# Substitutions in a minibinder against protein-L-isoaspartate O-methyltransferase

The target was protein-L-isoaspartate O-methyltransferase from Myxococcales.

Target sequence: MIDAATDPDRAARVALVRDVERQLGPFDARQMQAMIDVDRRLFVRPRDRSRAYEDTPLPLDDTGDATISAPHAYLLTFRLLELGEGDRLVELGSGSGYGAALASAIVGPRGAVRTIEIDPELAAWSARTLAGRSNVTTFEADAVASTDLWDGFEKVACTFAVDRVPEAWLRALPDGGTLVAPVGPGDEQRLVRVVRDGDALAWSDHGGVRYVKNRAVT

Starting minibinder sequence: MTLEIEVPGDRYAVADDIRDVAFAFRRENRELLLSAPVAFTLQPTPDGRVRVRVDADFELRPGAGRRGGSAADAEELEREFLDRVRERLLSR

In silico complex, binder last:
Amino acid sequence: MIDAATDPDRAARVALVRDVERQLGPFDARQMQAMIDVDRRLFVRPRDRSRAYEDTPLPLDDTGDATISAPHAYLLTFRLLELGEGDRLVELGSGSGYGAALASAIVGPRGAVRTIEIDPELAAWSARTLAGRSNVTTFEADAVASTDLWDGFEKVACTFAVDRVPEAWLRALPDGGTLVAPVGPGDEQRLVRVVRDGDALAWSDHGGVRYVKNRAVT
Amino acid sequence: MTLEIEVPGDRYAVADDIRDVAFAFRRENRELLLSAPVAFTLQPTPDGRVRVRVDADFELRPGAGRRGGSAADAEELEREFLDRVRERLLSR
């Protein structure tokens, strides 16, 4: 099997995941294993590769308008989605493709990931990083206006902050579907989970977070 | 603490109202509140109303409030919050 020379930084990713679980766990083993197996260094800017295994967001452009979220933010979202083998996930906001790569590993070959990015440069970047993953489809589109892409998908992860969950998203969420999104202004964002059960909506708040804002709200 | 109420309107507008009250309440009380999670369930009824259940489970900072951030202090804030939600939803 693979030795340290073919994945020399695996131990650092194991240490990162153990630290996150110690602080914020428990997390599902499959979700944690995905973060060990997917090399975050491949999804950050070259200038930030030495920081790839820090539990911190990193910028994806010079403006700071796009970031790769902190590792713990992905695990919190996947836990709230109960993301697992065979699931079908829509990711709103692809960034460099790291979240979709993690989700791809979690859902496995019988699952599927659609990831949607409005910024052409980020969409191109994520398409390259995700090209080898047959269970992932990338879309360059306005995620807020693309609920037609949710057909057949029961889990939705939003990776940017919104002021409120759009009504269109709530209507598009299927029976039994789960949406996780950061909602609110700046330093007062809350990680929100919405579950649809028939005609009922169940809404819960899972603490303060800080994500980048939606770039295409206009 | 739990509020159960049935109101006119649609579940999307009701969700926005509850979230607006929660946001304002947390901001007004941030020096007292360590944790203020709010959960709610919105069930449309056949007659065009929405059955609402709101659960508030607050925790105060140690030493905050009249009794040092006790469960009783948290219950007072939960009651104030839920009263504000009730008034907002009934004034629609």

All structures and binding changes described here were computational predictions, not experimental observations.

## Asp16Glu

Asp16, in the binder's first helix, formed a salt bridge with target Arg164. For Asp16Glu, predicted binding to the target was steady, and the starting design remained the current lead. Glutamate kept the salt bridge and also packed against Arg164, suggesting that the site accommodated either length of acidic side chain.

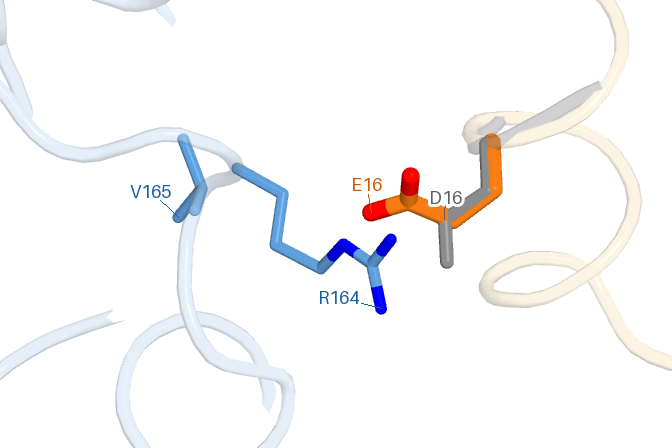
Asp16Glu beside target Arg164 and Val165, with the old side chain gray, the new one orange and target residues blue. Here and below, any dashes link polar atoms that lie close in one sampled model; the discussion ignores those that don't recur across predictions.

## Tyr12Gly

Tyr12, in the same helix, lay against target Glu167, Leu170, Arg171 and Leu201 and hydrogen-bonded to Arg196. Introducing Tyr12Gly into the binder lowered its predicted affinity. Glycine only grazed Leu170, so the loss probably reflected removal of the ring's packing and the hydrogen bond.

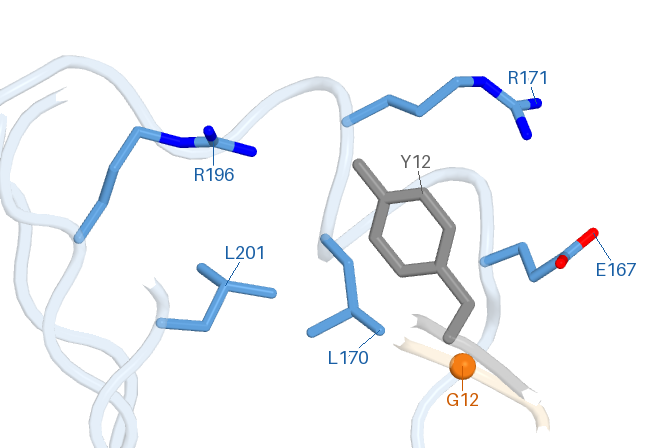
Tyr12Gly with target Glu167, Leu170, Arg171, Arg196 and Leu201.

## Arg26Val

Binder Arg26, further along the helix, paired with target Asp205 but also rested against the positively charged Arg190. There was reason to expect that Arg26Val made binding neither stronger nor weaker, and it was not retained. Valine made no persistent target contact. Losing the salt bridge and packing may have been offset by relief of charge repulsion.

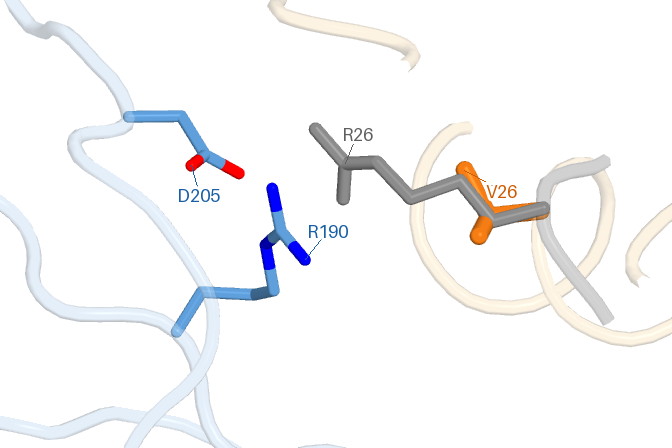
Arg26Val with target Arg190 and Asp205.

## Ala39Phe

Ala39, in the binder's second strand, sat against target Ser204. The computed result for Ala39Phe was weaker binding. Phenylalanine still touched Ser204 and gained no new partner. The contacts did not explain the decline, although a bulky ring may have fitted poorly beside the paired strands.

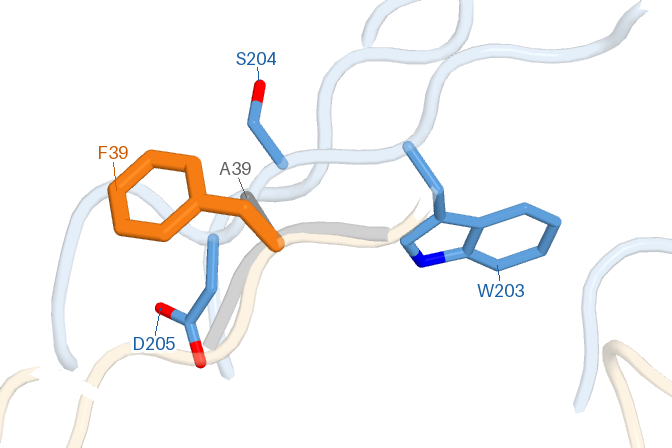
Ala39Phe with target Trp203, Ser204 and Asp205.

## Phe40Leu

Phe40, next along the binder strand, met target Trp203 through both packing and a backbone hydrogen bond. Versus the current lead, Phe40Leu was predicted to bind worse. Leucine preserved both interactions, but binder Arg19 lost contact with target Val183. The larger aromatic side chain may therefore have supported the surrounding interface.

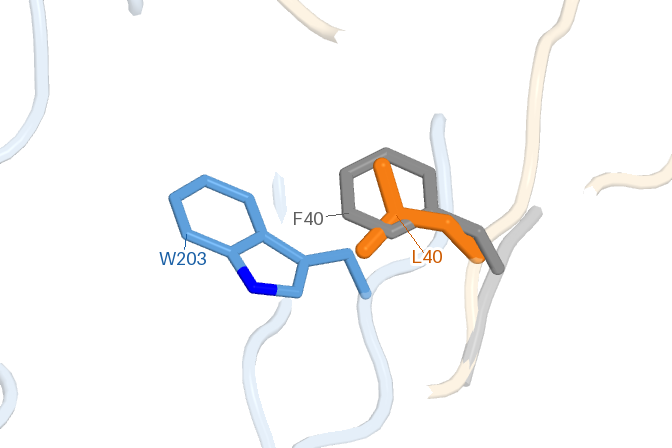
Phe40Leu with target Trp203.

## Asp16Asn

This substitution replaced the binder's acidic partner for target Arg164 with a neutral amide. With Asp16Asn in place, the modelled binder appeared to underperform the current lead. Asparagine touched Arg164 without a salt bridge, and binder Asp10 now lay near the like-charged target Glu167. Since glutamate had been tolerated, negative charge seemed to be the important property at position 16.

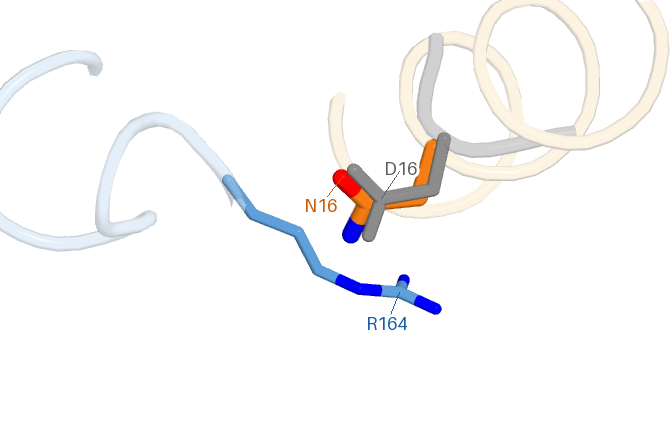
Asp16Asn with target Arg164.

## Thr41Val

Thr41, in the binder's second strand, made only marginal contact with target Leu201 and Ala202. For Thr41Val, predicted binding was higher, and this variant became the current lead. Valine packed against Ala202. Exchanging a hydroxyl for a methyl probably suited that nonpolar neighbor while preserving the branched shape that favors strands.

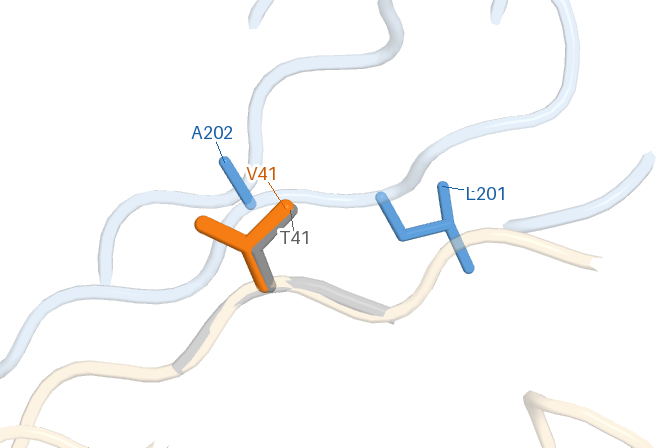
Thr41Val with target Leu201 and Ala202.

## Val41Ile

The binder's new Val41, resting on target Ala202, was next enlarged to isoleucine. Introducing Val41Ile left predicted affinity about the same, so valine was kept. Isoleucine contacted the same alanine, and its extra carbon apparently added nothing useful.

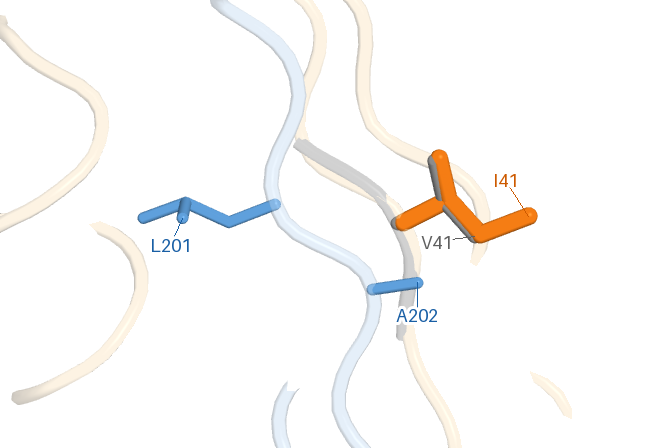
Val41Ile with target Leu201 and Ala202.

## Ala64Ser

Ala64 occupied a binder loop with no lasting target contact. Ala64Ser was expected to make binding neither stronger nor weaker, and the current lead stood. Serine did not engage the target either, which probably explained why its added hydroxyl mattered little.

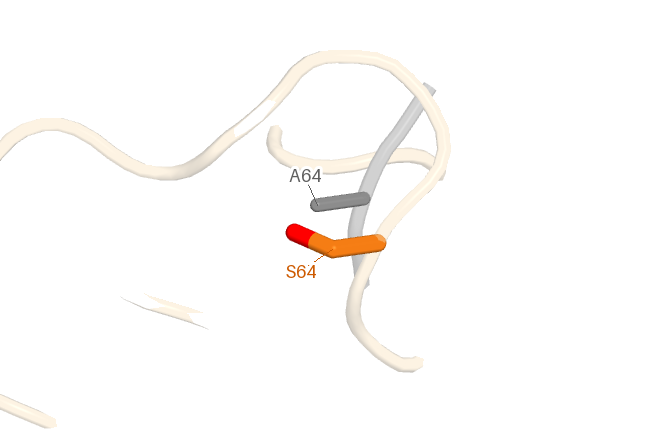
Ala64Ser, with no target residue near enough to be shown.

## Arg30Ser

Arg30, in the binder's first helix, formed a salt bridge with target Glu188. Computed binding for Arg30Ser was essentially unaltered, and the substitution was not carried forward. Serine had no stable target partner. The bridge seemed dispensable, perhaps because binder Arg27 also paired with Glu188.

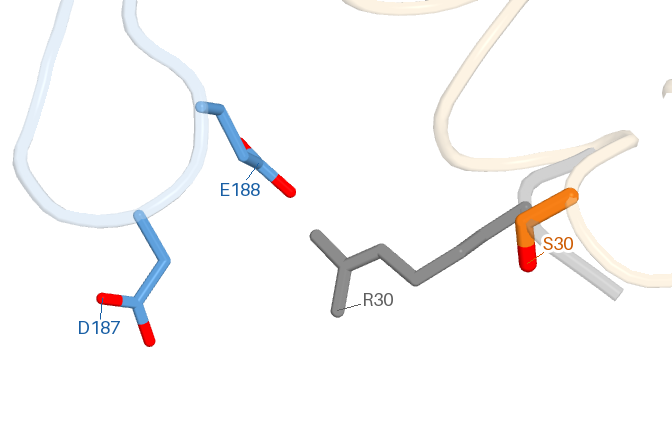
Arg30Ser with target Asp187 and Glu188.

## Phe40Leu in the Val41 background

Binder Phe40, which packed against and hydrogen-bonded to target Trp203, was again replaced with leucine, now beside Val41. Versus the current lead, this variant bound worse in the prediction. The Trp203 interactions again survived, while binder Arg19 again lost target Val183. The repeat supported a role for the phenyl ring that Val41 could not make up for.

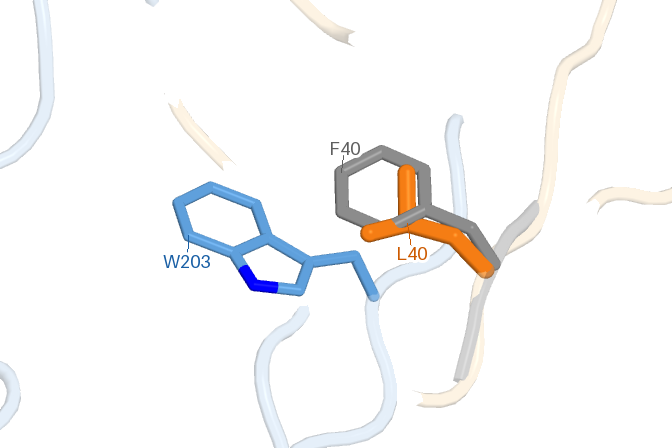
Phe40Leu in the Val41 background, with target Trp203.

## Tyr12Gln

Binder Tyr12 spanned target Glu167, Leu170, Arg171 and Leu201, with a hydrogen bond to Arg196. With Tyr12Gln in place, the binder was predicted to underperform the current lead. Glutamine retained only the Glu167 contact, and the bridge from binder Arg30 to target Glu188 also disappeared. Together with the glycine result, this suggested that the site needed tyrosine's broad ring, its hydroxyl, or both.

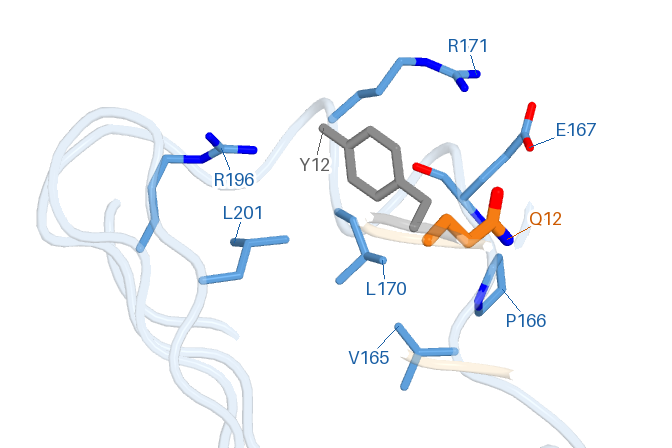
Tyr12Gln with target residues including Glu167, Leu170, Arg171, Arg196 and Leu201.

## Arg26Tyr

Binder Arg26, salt-bridged to target Asp205 and lying against Arg190, was changed to tyrosine. For Arg26Tyr, modelled binding held steady, and arginine stayed. Tyrosine kept the Arg190 packing but had neither the salt bridge nor the like-charge pairing. As with valine, the lost attraction and lost repulsion may have roughly cancelled.

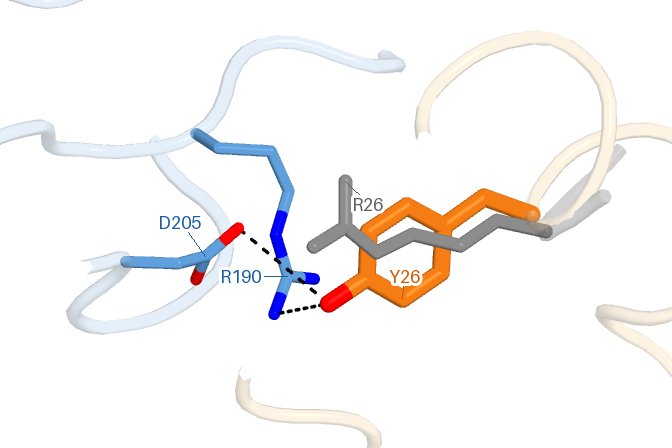
Arg26Tyr with target Arg190 and Asp205.

## Val38Ala

Val38, in the binder's second strand, shared a backbone hydrogen bond with target Asp205. Introducing Val38Ala maintained predicted affinity without displacing the current lead. Alanine only brushed target Trp203, Ser204 and Asp205, and the hydrogen bond was no longer evident. This end of the strand pairing apparently contributed little.

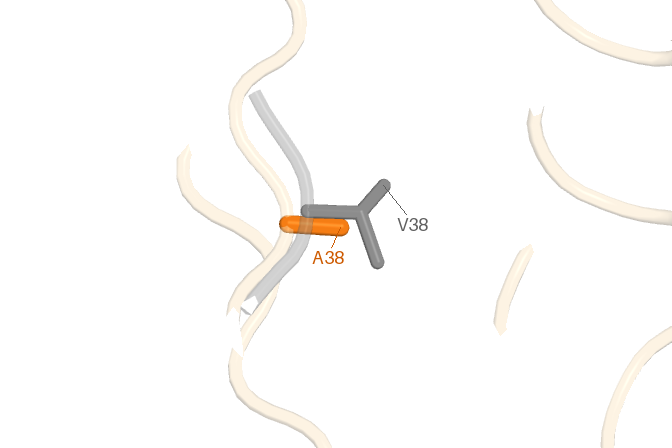
Val38Ala, shown without target residues.

## Phe23Leu

Phe23, in the binder's first helix, lay against the target loop residues Pro185 and Glu188. There was reason to expect that Phe23Leu made binding stronger, and the variant became the current lead. Leucine touched the same residues, so the contacts alone did not explain the gain. A smaller aliphatic side chain may have fitted the loop more comfortably, or favored the binder's helix.

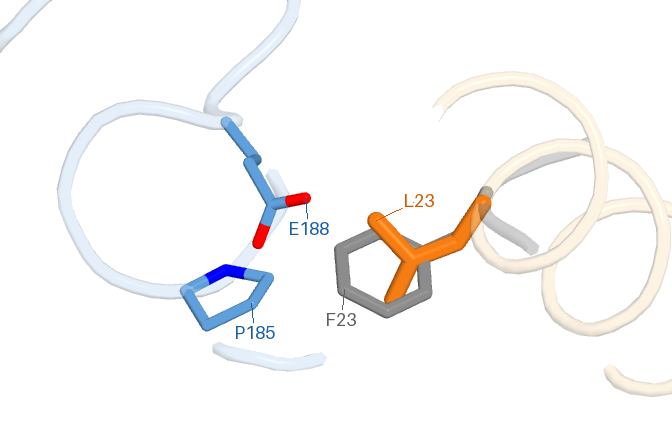
Phe23Leu with target Pro185 and Glu188.

## Arg19Met

Binder Arg19 extended from the helix onto target Val183 and Trp203. The computed result for Arg19Met was essentially unaltered binding, and arginine was retained. Methionine kept both contacts, although binder Arg11 stopped packing against target Asp199. Position 19 thus seemed to contribute through the packing of a long side chain more than through charge.

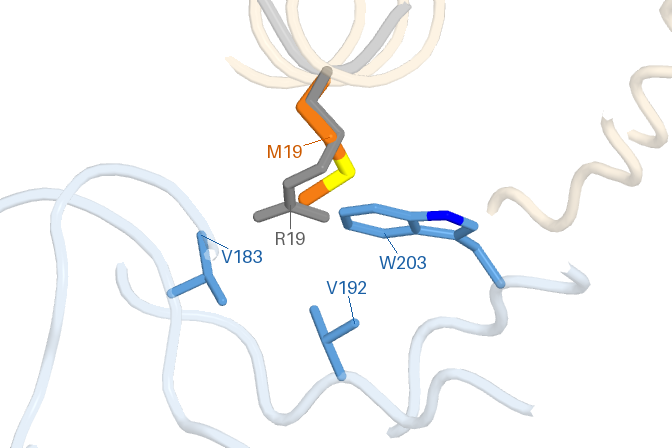
Arg19Met with target Val183, Val192 and Trp203.

## Final design: Thr41Val and Phe23Leu

The best design overall carried Thr41Val and Phe23Leu. It was predicted to bind far better than the starting design, and its interface was modelled with confidence.

Final sequence: MTLEIEVPGDRYAVADDIRDVALAFRRENRELLLSAPVAFVLQPTPDGRVRVRVDADFELRPGAGRRGGSAADAEELEREFLDRVRERLLSR

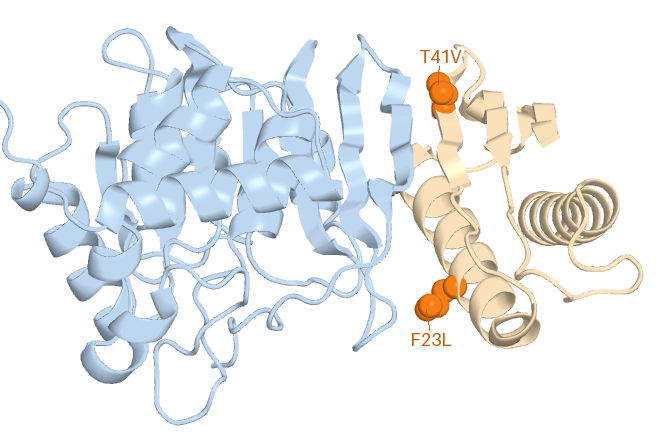
The final complex, with the target pale blue, the binder pale orange and the substituted Leu23 and Val41 side chains as orange spheres.

## What the target wanted from a binder

The predictions favored a binder strand paired with the target's backbone at Leu201 and Trp203, alongside a helix covering the neighboring surface. On the strand, they favored aromatic Phe40 against target Trp203, a small residue at position 39, and nonpolar valine or isoleucine at 41 against target Ala202. On the helix, they favored tyrosine at 12 for the target patch around Leu170, an acid at 16 for target Arg164, and leucine over phenylalanine at 23 beside target Pro185. Either arginine or methionine served at 19.

Binder positions 26, 30, 38 and 64 tolerated the substitutions tried, without benefit. The changes to avoid, according to the predictions, were removing the ring at 12 or 40, neutralizing 16, and placing a bulky ring at 39.